The target is reactive intermediate/imine deaminase from a Marinimicrobia bacterium.

Target sequence: MKIIKTKKSPKAIGTYSQGIAVEGCVFTSGQIGMDPDTGMLIQDNLKDEIGQIFINLENILIEGGSNLDSIIKLNIYMVDLGDFDILNSVMAELLNVENLPARSTVEVSRLPKDANIEIDAIGKIV

Starting minibinder sequence: MTPEERYFLNAAKAYERIEEEAKRGIKATSDKGKKLQYKRTKVFSSVYATQRKHKLGLAIAAN

Folding the sequences together gives this model.
């Protein structure tokens, strides 16, 4: 088991690791659309919020030996499932549609820092 | 051509493409790979522009 740490994603400020590499997979913590340099959450544009989440996920995955193309599972938490089409639109631009990961999407009452979306990922190490 | 020979040829082409990209900063991936990389670059460029706007706002507020 390897603990993953990178400065290219928001620093873990609680009782968790940014990611864990084990058994040929990288497991990320839940990521919100926070800029790792400033600590500010992107809230003025939902597409940019989702984009920032995937930048944060990608950097954790790469540090652990995976990448966006090797994601096998996404867990998605949204405060408003009405944003489902926007989420799918952005993800269709970021993921290889010929090799889509397994996915769970649920509505939640509230997310850290009042984020609109949080995502965690499992990626295969390549 | 055998499957092994095809694998070797495809691997050699991939290494040549990677080397060309490194020299010129141009992605010489497959057509599908080029489209995906272009879409990713567009999405991420929007995020980086938003990050830059927020950083400017922080600098102004600090003065």
């Amino acid at each position: 088991m390897k603990i993953i740490k990178t400065k290219k994603s928001p620093k873990a400020i609680g009782t968790y690791s940014q990611g864990i590499a084990v058994e040929g997979c990288v497991f990320t913590s839940g990521q919100i659309g926070m800029d790792p340099d400033t600590g500010m959450l992107i809230q003025d544009n939902l597409k940019d919020e989702i984009g920032q989440i995937f930048i944060n996920l990608e950097n954790i995955l790469i540090e652990g030996g995976s990448n966006l193309d090797s994601i096998i599972k996404l867990n998605i938490y949204m405060v408003d499932l009405g944003d489902f089409d926007i989420l799918n639109s952005v993800m269709a631009e970021l993921l290889n549609v010929e090799n889509l990961p397994a996915r769970s999407t649920v509505e939640v009452s509230r997310l850290p820092k009042d984020a609109n979306i949080e995502i965690d990922a499992i990626g295969k190490i390549v | 051509m055998t499957p092994e020979e095809r694998y070797f040829l495809n691997a050699a082409k991939a290494y040549e493409r990677i080397e060309e990209e490194a020299k010129r900063g141009i992605k010489a991936t497959s057509d599908k790979g080029k489209k995906l990389q272009y879409k990713r670059t567009k999405v991420f460029s929007s995020v980086y522009a938003t990050q830059r706007k927020h950083k400017l706002g922080l600098a102004i507020a600090a003065n």

All structures and binding outcomes here are computational predictions, and none has been measured.

## Step 1: positions 43 and 46

The model predicts that V43->L with S46->A greatly impairs binding. In the starting design, our first reference, V43 rests against target E93 and L94, and S46 hydrogen-bonds to target D48. Leucine needs more room and alanine lacks the hydroxyl, so either could be responsible. The variant cannot be placed reliably on the target, and the reference stands.

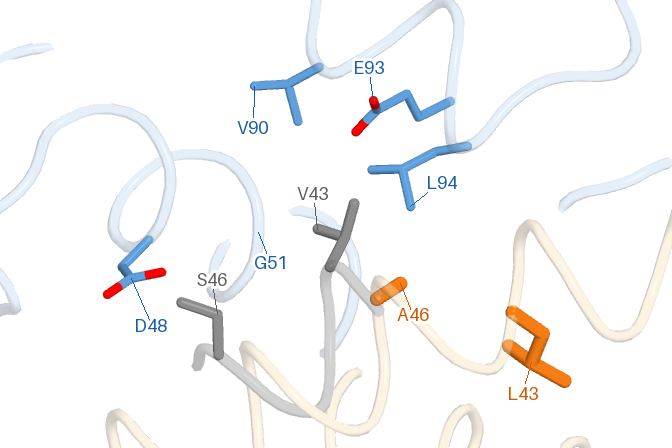
V43->L and S46->A, overlaid on the reference pose near target D48, E93 and L94, with old side chains gray, new ones orange and target residues blue. The close-ups each come from a single predicted structure, whose polar contacts are dashed; the text follows the consensus of the predictions, so the two can differ.

## Step 2: positions 40, 47 and 48

The variant with R40->F, V47->I and Y48->L looks like a far worse binder in the prediction, and is dropped. Binder R40 lies against target L68 and L94, forms a salt bridge with D69 and hydrogen-bonds to the L94 backbone. Phenylalanine can make neither polar interaction. The other replacements reshape side chains touching target I55, and no dependable complex emerges to separate their effects.

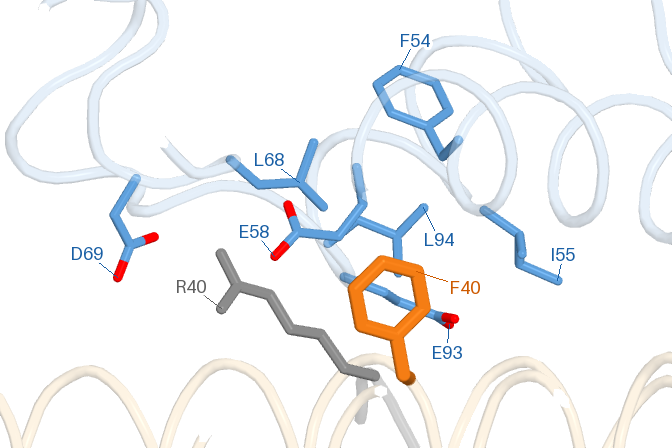
R40->F beside target L68, D69 and L94.

## Step 3: positions 40 and 47

The binder is changed by R40->N and V47->Q. A large loss of predicted binding follows, so both are discarded. Asparagine is neutral and probably too short to reach target D69. Glutamine puts a longer, polar group where valine fits against target D48, G51, Q52 and I55. Both explanations are inferences, since the variant's position is uncertain.

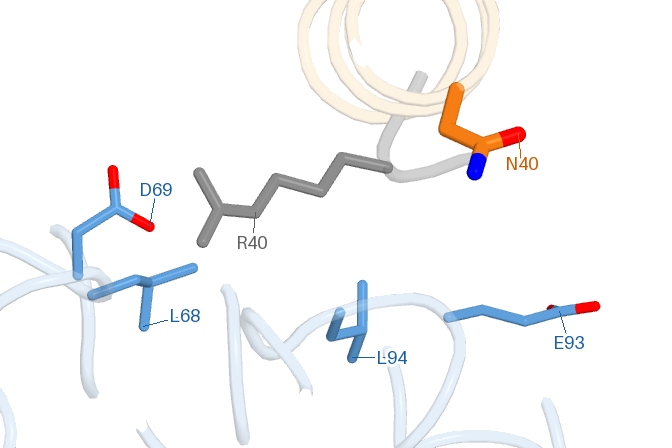
R40->N, overlaid on the reference pose near target L68, D69 and L94.

## Step 4: positions 40, 44 and 48

Introduced into the reference, R40->K, F44->L and Y48->D produce a steep fall in computed binding and leave no trustworthy pose. Lysine keeps the charge but has less hydrogen-bonding versatility than arginine. Leucine offers less surface than F44 to the hydrophobic patch of target F54, I55 and L94, while aspartate puts a charge where tyrosine covers I55. None is kept.

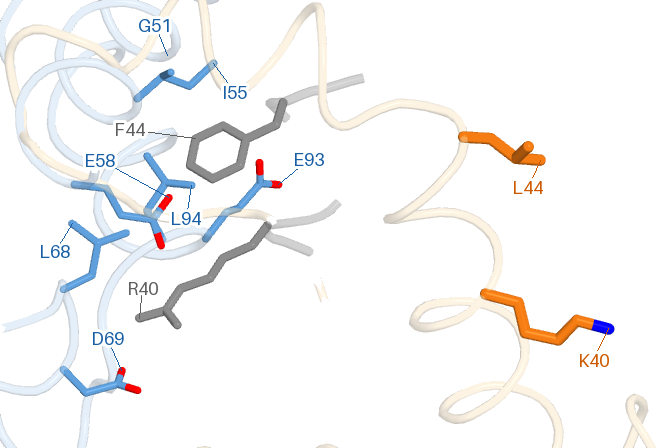
R40->K and F44->L, overlaid on the reference pose near target I55, D69 and L94.

## Step 5: positions 55 and 58

What K55->N and L58->M do is reduce predicted binding. In the reference, which stays, K55 pairs with target D37 and touches T38, while L58 meets target T38 and M40. Asparagine gives up the charge, and the more flexible methionine may fit this loop less snugly. The new contacts cannot be modelled with confidence.

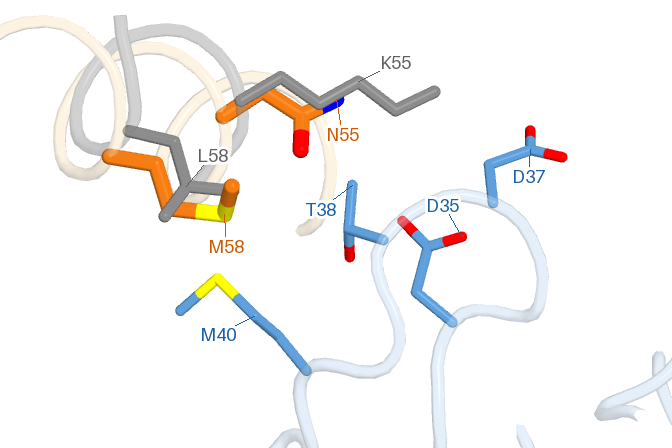
K55->N and L58->M beside target D37, T38 and M40.

## Step 6: positions 36, 51 and 54

Together, L36->R, Q51->E and H54->K make for a worse predicted binder, with no clear placement, and are rejected. Arginine brings charge to leucine's seat on target L94, L95 and N96. Binder Q51 hydrogen-bonds to target Q52 beside D35, which could repel a glutamate. Lysine lacks the ring with which H54 touches target M40 and I42 and hydrogen-bonds to D44.

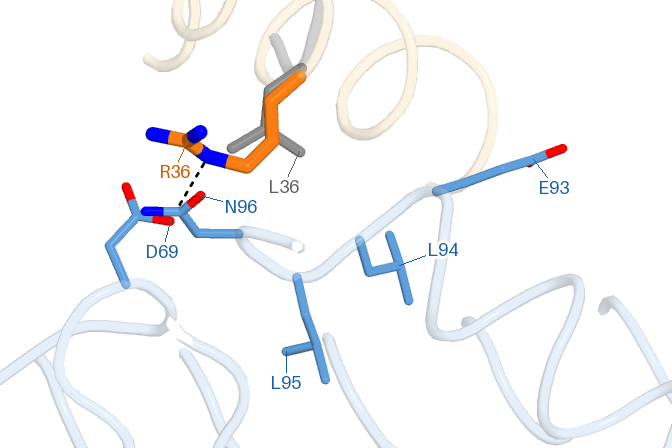
L36->R near target L94, L95 and N96.

## Step 7: positions 36, 44 and 46

The model reports severely impaired binding for L36->P, F44->L and S46->K, which go no further. Proline lacks a backbone NH and may distort the binder's second helix, which carries the interface. Leucine again removes the ring facing target F54, and lysine replaces the small hydroxyl bonded to target D48. Without a credible pose, the blame cannot be divided.

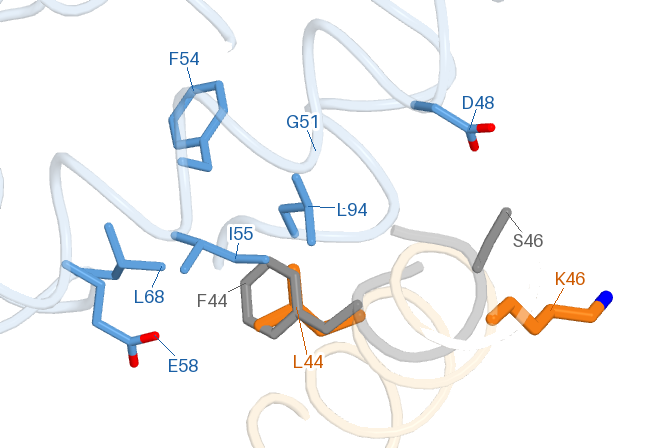
F44->L and S46->K near target D48, F54, I55 and L94.

## Step 8: positions 7, 32 and 34

The variant with Y7->F, K32->R and K34->E looks like a far better binder in the prediction, and becomes the reference. Arginine keeps lysine's contact and salt bridge with target E98, and its guanidinium group suits a carboxylate well. Binder positions 7 and 34 have no persistent target contact before or after. Elsewhere, binder K42 gains a salt bridge to target E93. That may contribute, but no single replacement can be credited.

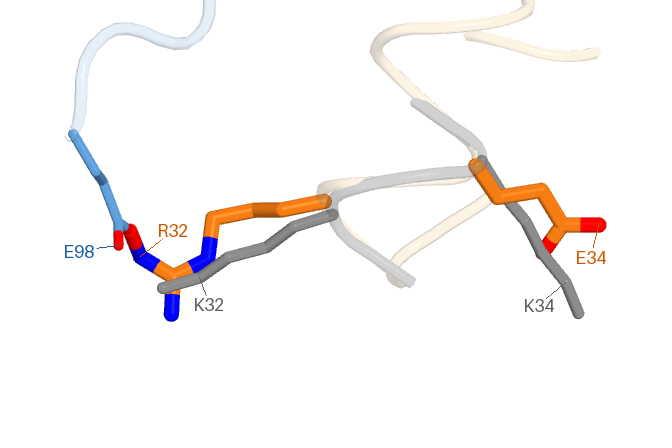
K32->R and K34->E, with target E98.

## Step 9: positions 47 and 58

The binder is changed by V47->Y and L58->R. Predicted binding suffers heavily, and the reference is retained. Valine sits close to target G51, where the absence of a side chain may leave room for a compact group but not an aromatic ring. Arginine also brings charge to leucine's contact with target M40. The model finds no convincing placement to test either idea.

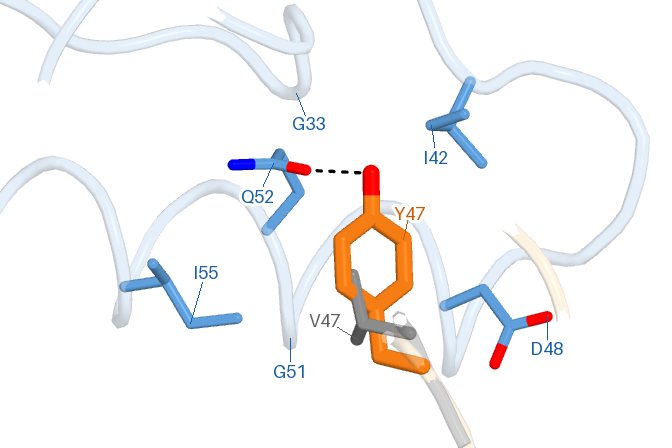
V47->Y near target D48, G51, Q52 and I55.

## Step 10: positions 36 and 42

Introduced into the reference, L36->Y and K42->R produce a loss in computed binding and are set aside. Tyrosine retains the contacts with target L94, L95 and N96, adding hydrogen bonds to D69 and the backbone of L94 and N96. Arginine keeps the salt bridge to target E93, and binder L58 gains contact with target T38. These contacts do not explain the loss: added hydrogen bonds need not improve a design.

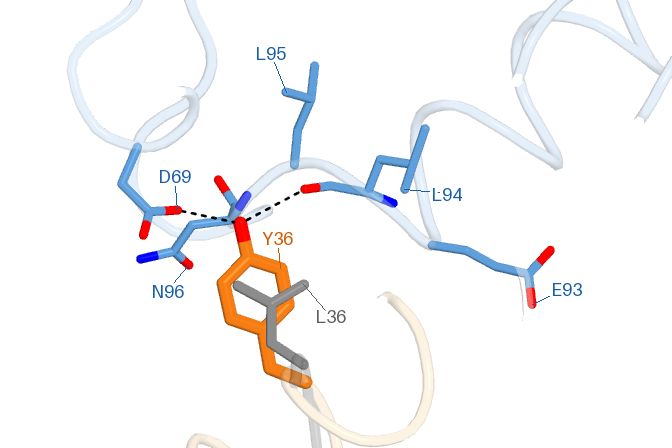
L36->Y beside target D69, L94, L95 and N96.

## Step 11: positions 32, 40 and 48

What R32->S, R40->F and Y48->W do is sharply reduce predicted binding, so the reference holds. Serine and phenylalanine remove the charges that pair with target E98 and D69, and tryptophan enlarges the ring against target I55. The pose is unreliable, but losing these charges on an acidic surface is a plausible cause.

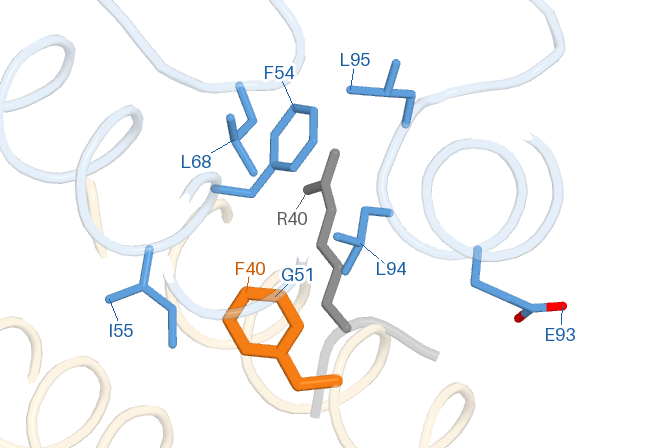
R40->F near target L68, E93 and L94.

## Step 12: positions 46 and 55

Against the target, S46->W with K55->Q makes for a worse predicted binder, and is not adopted. Tryptophan still hydrogen-bonds to target D48, and glutamine still touches target T38. However, binder T50 loses its contact with target I42 and its hydrogen bond to D48, perhaps because the bulky ring sits one turn away. A new salt bridge from binder R52 to target D35 apparently does not compensate.

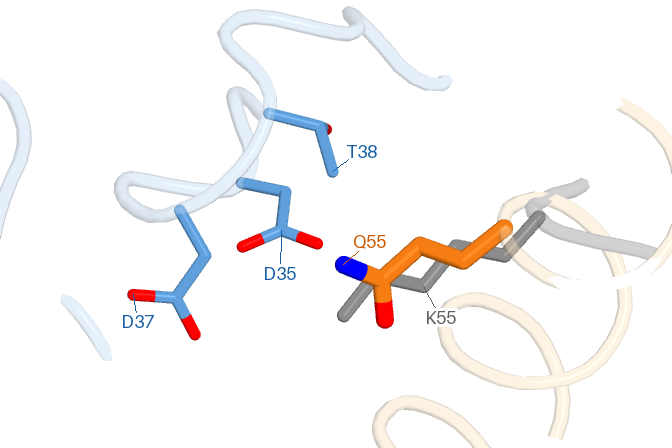
K55->Q near target D35, D37 and T38.

## Step 13: positions 17 and 32

The model predicts much weaker binding for R17->K with R32->K, and both are declined. Binder position 17 has no lasting target contact either way. Lysine at 32 keeps the salt bridge to target E98 but loses the accompanying packing, and the bridge from binder K42 to target E93 disappears. Binder T50 and L58 pick up contacts with target D44 and T38, respectively. Together with step 8, this points to arginine at 32, although R17->K could also matter.

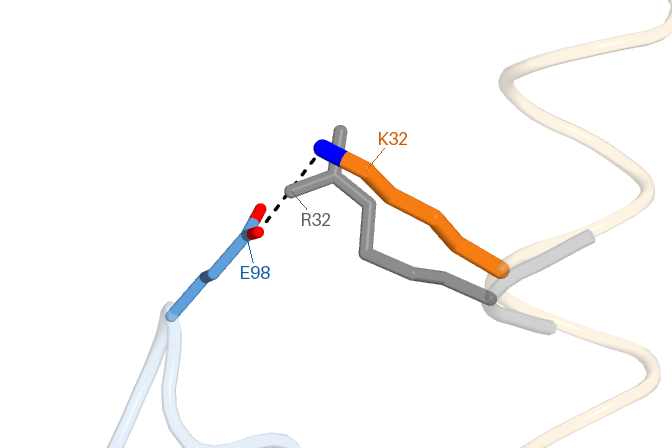
R32->K beside target E98.

## Step 14: positions 57 and 60

The variant with G57->A and I60->K looks like a better binder in the prediction, and becomes the reference. Neither position touches the target consistently, before or after, so contacts do not explain the gain. Alanine favors a helix more than glycine does and may steady the end of the binding helix. Lysine adds positive charge, which may suit this acidic target.

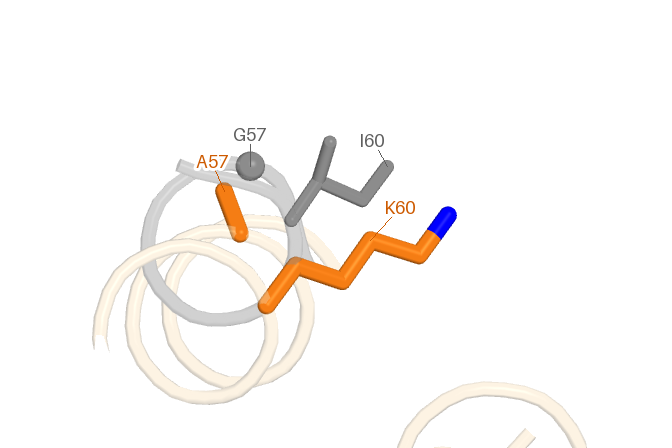
G57->A and I60->K, with no target residue close enough to be drawn.

## Step 15: positions 47 and 55

The binder is changed by V47->I and K55->R. The predicted result is a major impairment, and neither is carried forward. Isoleucine meets the same target residues as valine, but binder S46 and T50 lose their hydrogen bonds to target D48, and T50 leaves target I42. The extra methyl group may nudge the helix out of place. Arginine at 55 touches target T38 but lacks lysine's salt bridge to D37.

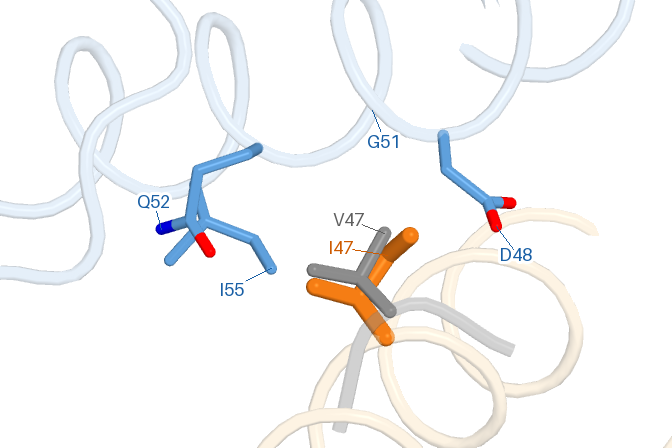
V47->I against target D48, G51, Q52 and I55.

## Step 16: positions 36 and 55

Introduced into the reference, L36->I and K55->R produce a decline in computed binding and are dropped. Isoleucine, which branches closer to the backbone, keeps the contact with target N96 but loses L94 and L95. Arginine again misses target D37. Both replacements conserve chemical class, suggesting that shape and reach matter here too.

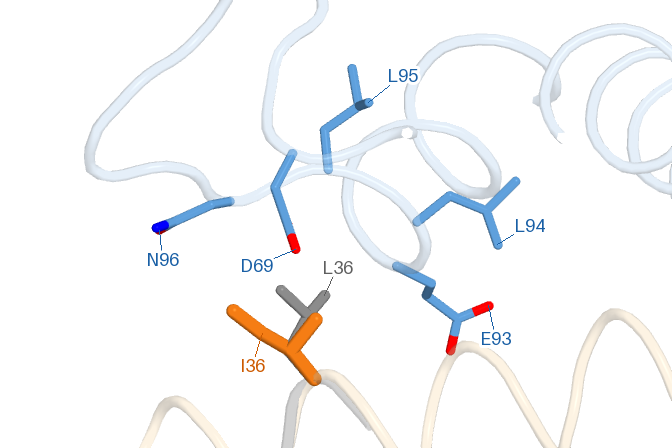
L36->I near target L94, L95 and N96.

## Step 17: positions 39, 47 and 51

What K39->R, V47->L and Q51->V do is greatly reduce predicted binding, leaving the reference in place. Arginine preserves the contact with target E93. Leucine still meets target D48 and Q52, and gains I42 and a backbone hydrogen bond to D48, but abandons G51 and I55. Valine at 51 only grazes the target and cannot hydrogen-bond to Q52. Binder F44 also loses target F54, and binder T50 and H54 lose target I42, suggesting a looser fit along the helix.

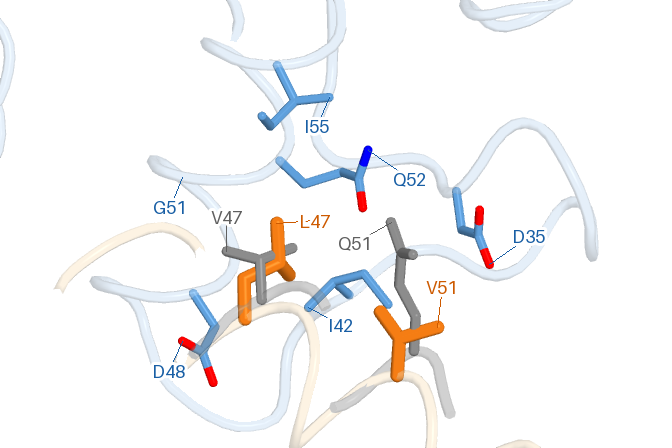
V47->L and Q51->V near target D35, I42, D48, G51, Q52 and I55.

## What the target asks of a binder

The best design is that of step 14, carrying Y7->F, K32->R, K34->E, G57->A and I60->K. It is predicted to bind far better than the start, with a confidently modelled interface.

Final sequence: MTPEERFFLNAAKAYERIEEEAKRGIKATSDRGEKLQYKRTKVFSSVYATQRKHKLALAKAAN

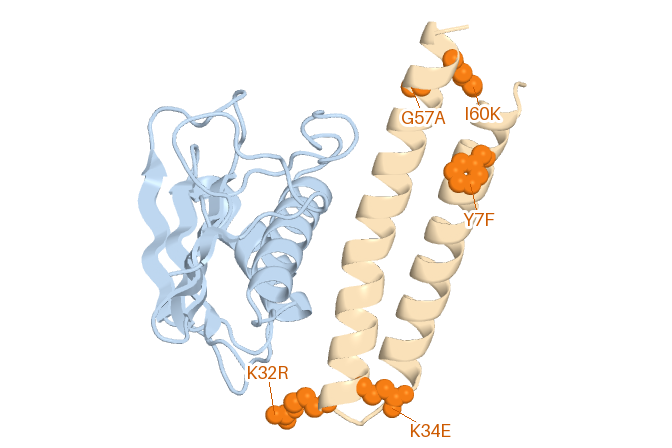
The final complex, with the target pale blue, the binder pale orange and side chains that differ from the start as orange spheres.

The predictions favor a helix with a closely fitted hydrophobic center: binder L36 and V43 against target L94, aromatic F44 against target F54, I55, L68 and L94, compact V47 against target G51 and I55, and Y48 over target I55.

Around that center, they favor positive side chains facing the target's acids: binder R32 for E98, R40 for D69, K39 and K42 for E93, and K55 for D37. The small hydroxyl-bearing binder residues S46 and T50 serve target D48. Binder Q51 and H54 hydrogen-bond to target Q52 and D44, respectively, and binder L58 covers target M40.

Because every step combines replacements, these preferences remain inferences. The predictions argue against enlarging binder V47 or S46, replacing R40, removing the ring at 44, or assuming that lysine and arginine, or leucine and isoleucine, are interchangeable. They favor preserving the central contacts, keeping arginine at 32 and refining positions outside the interface.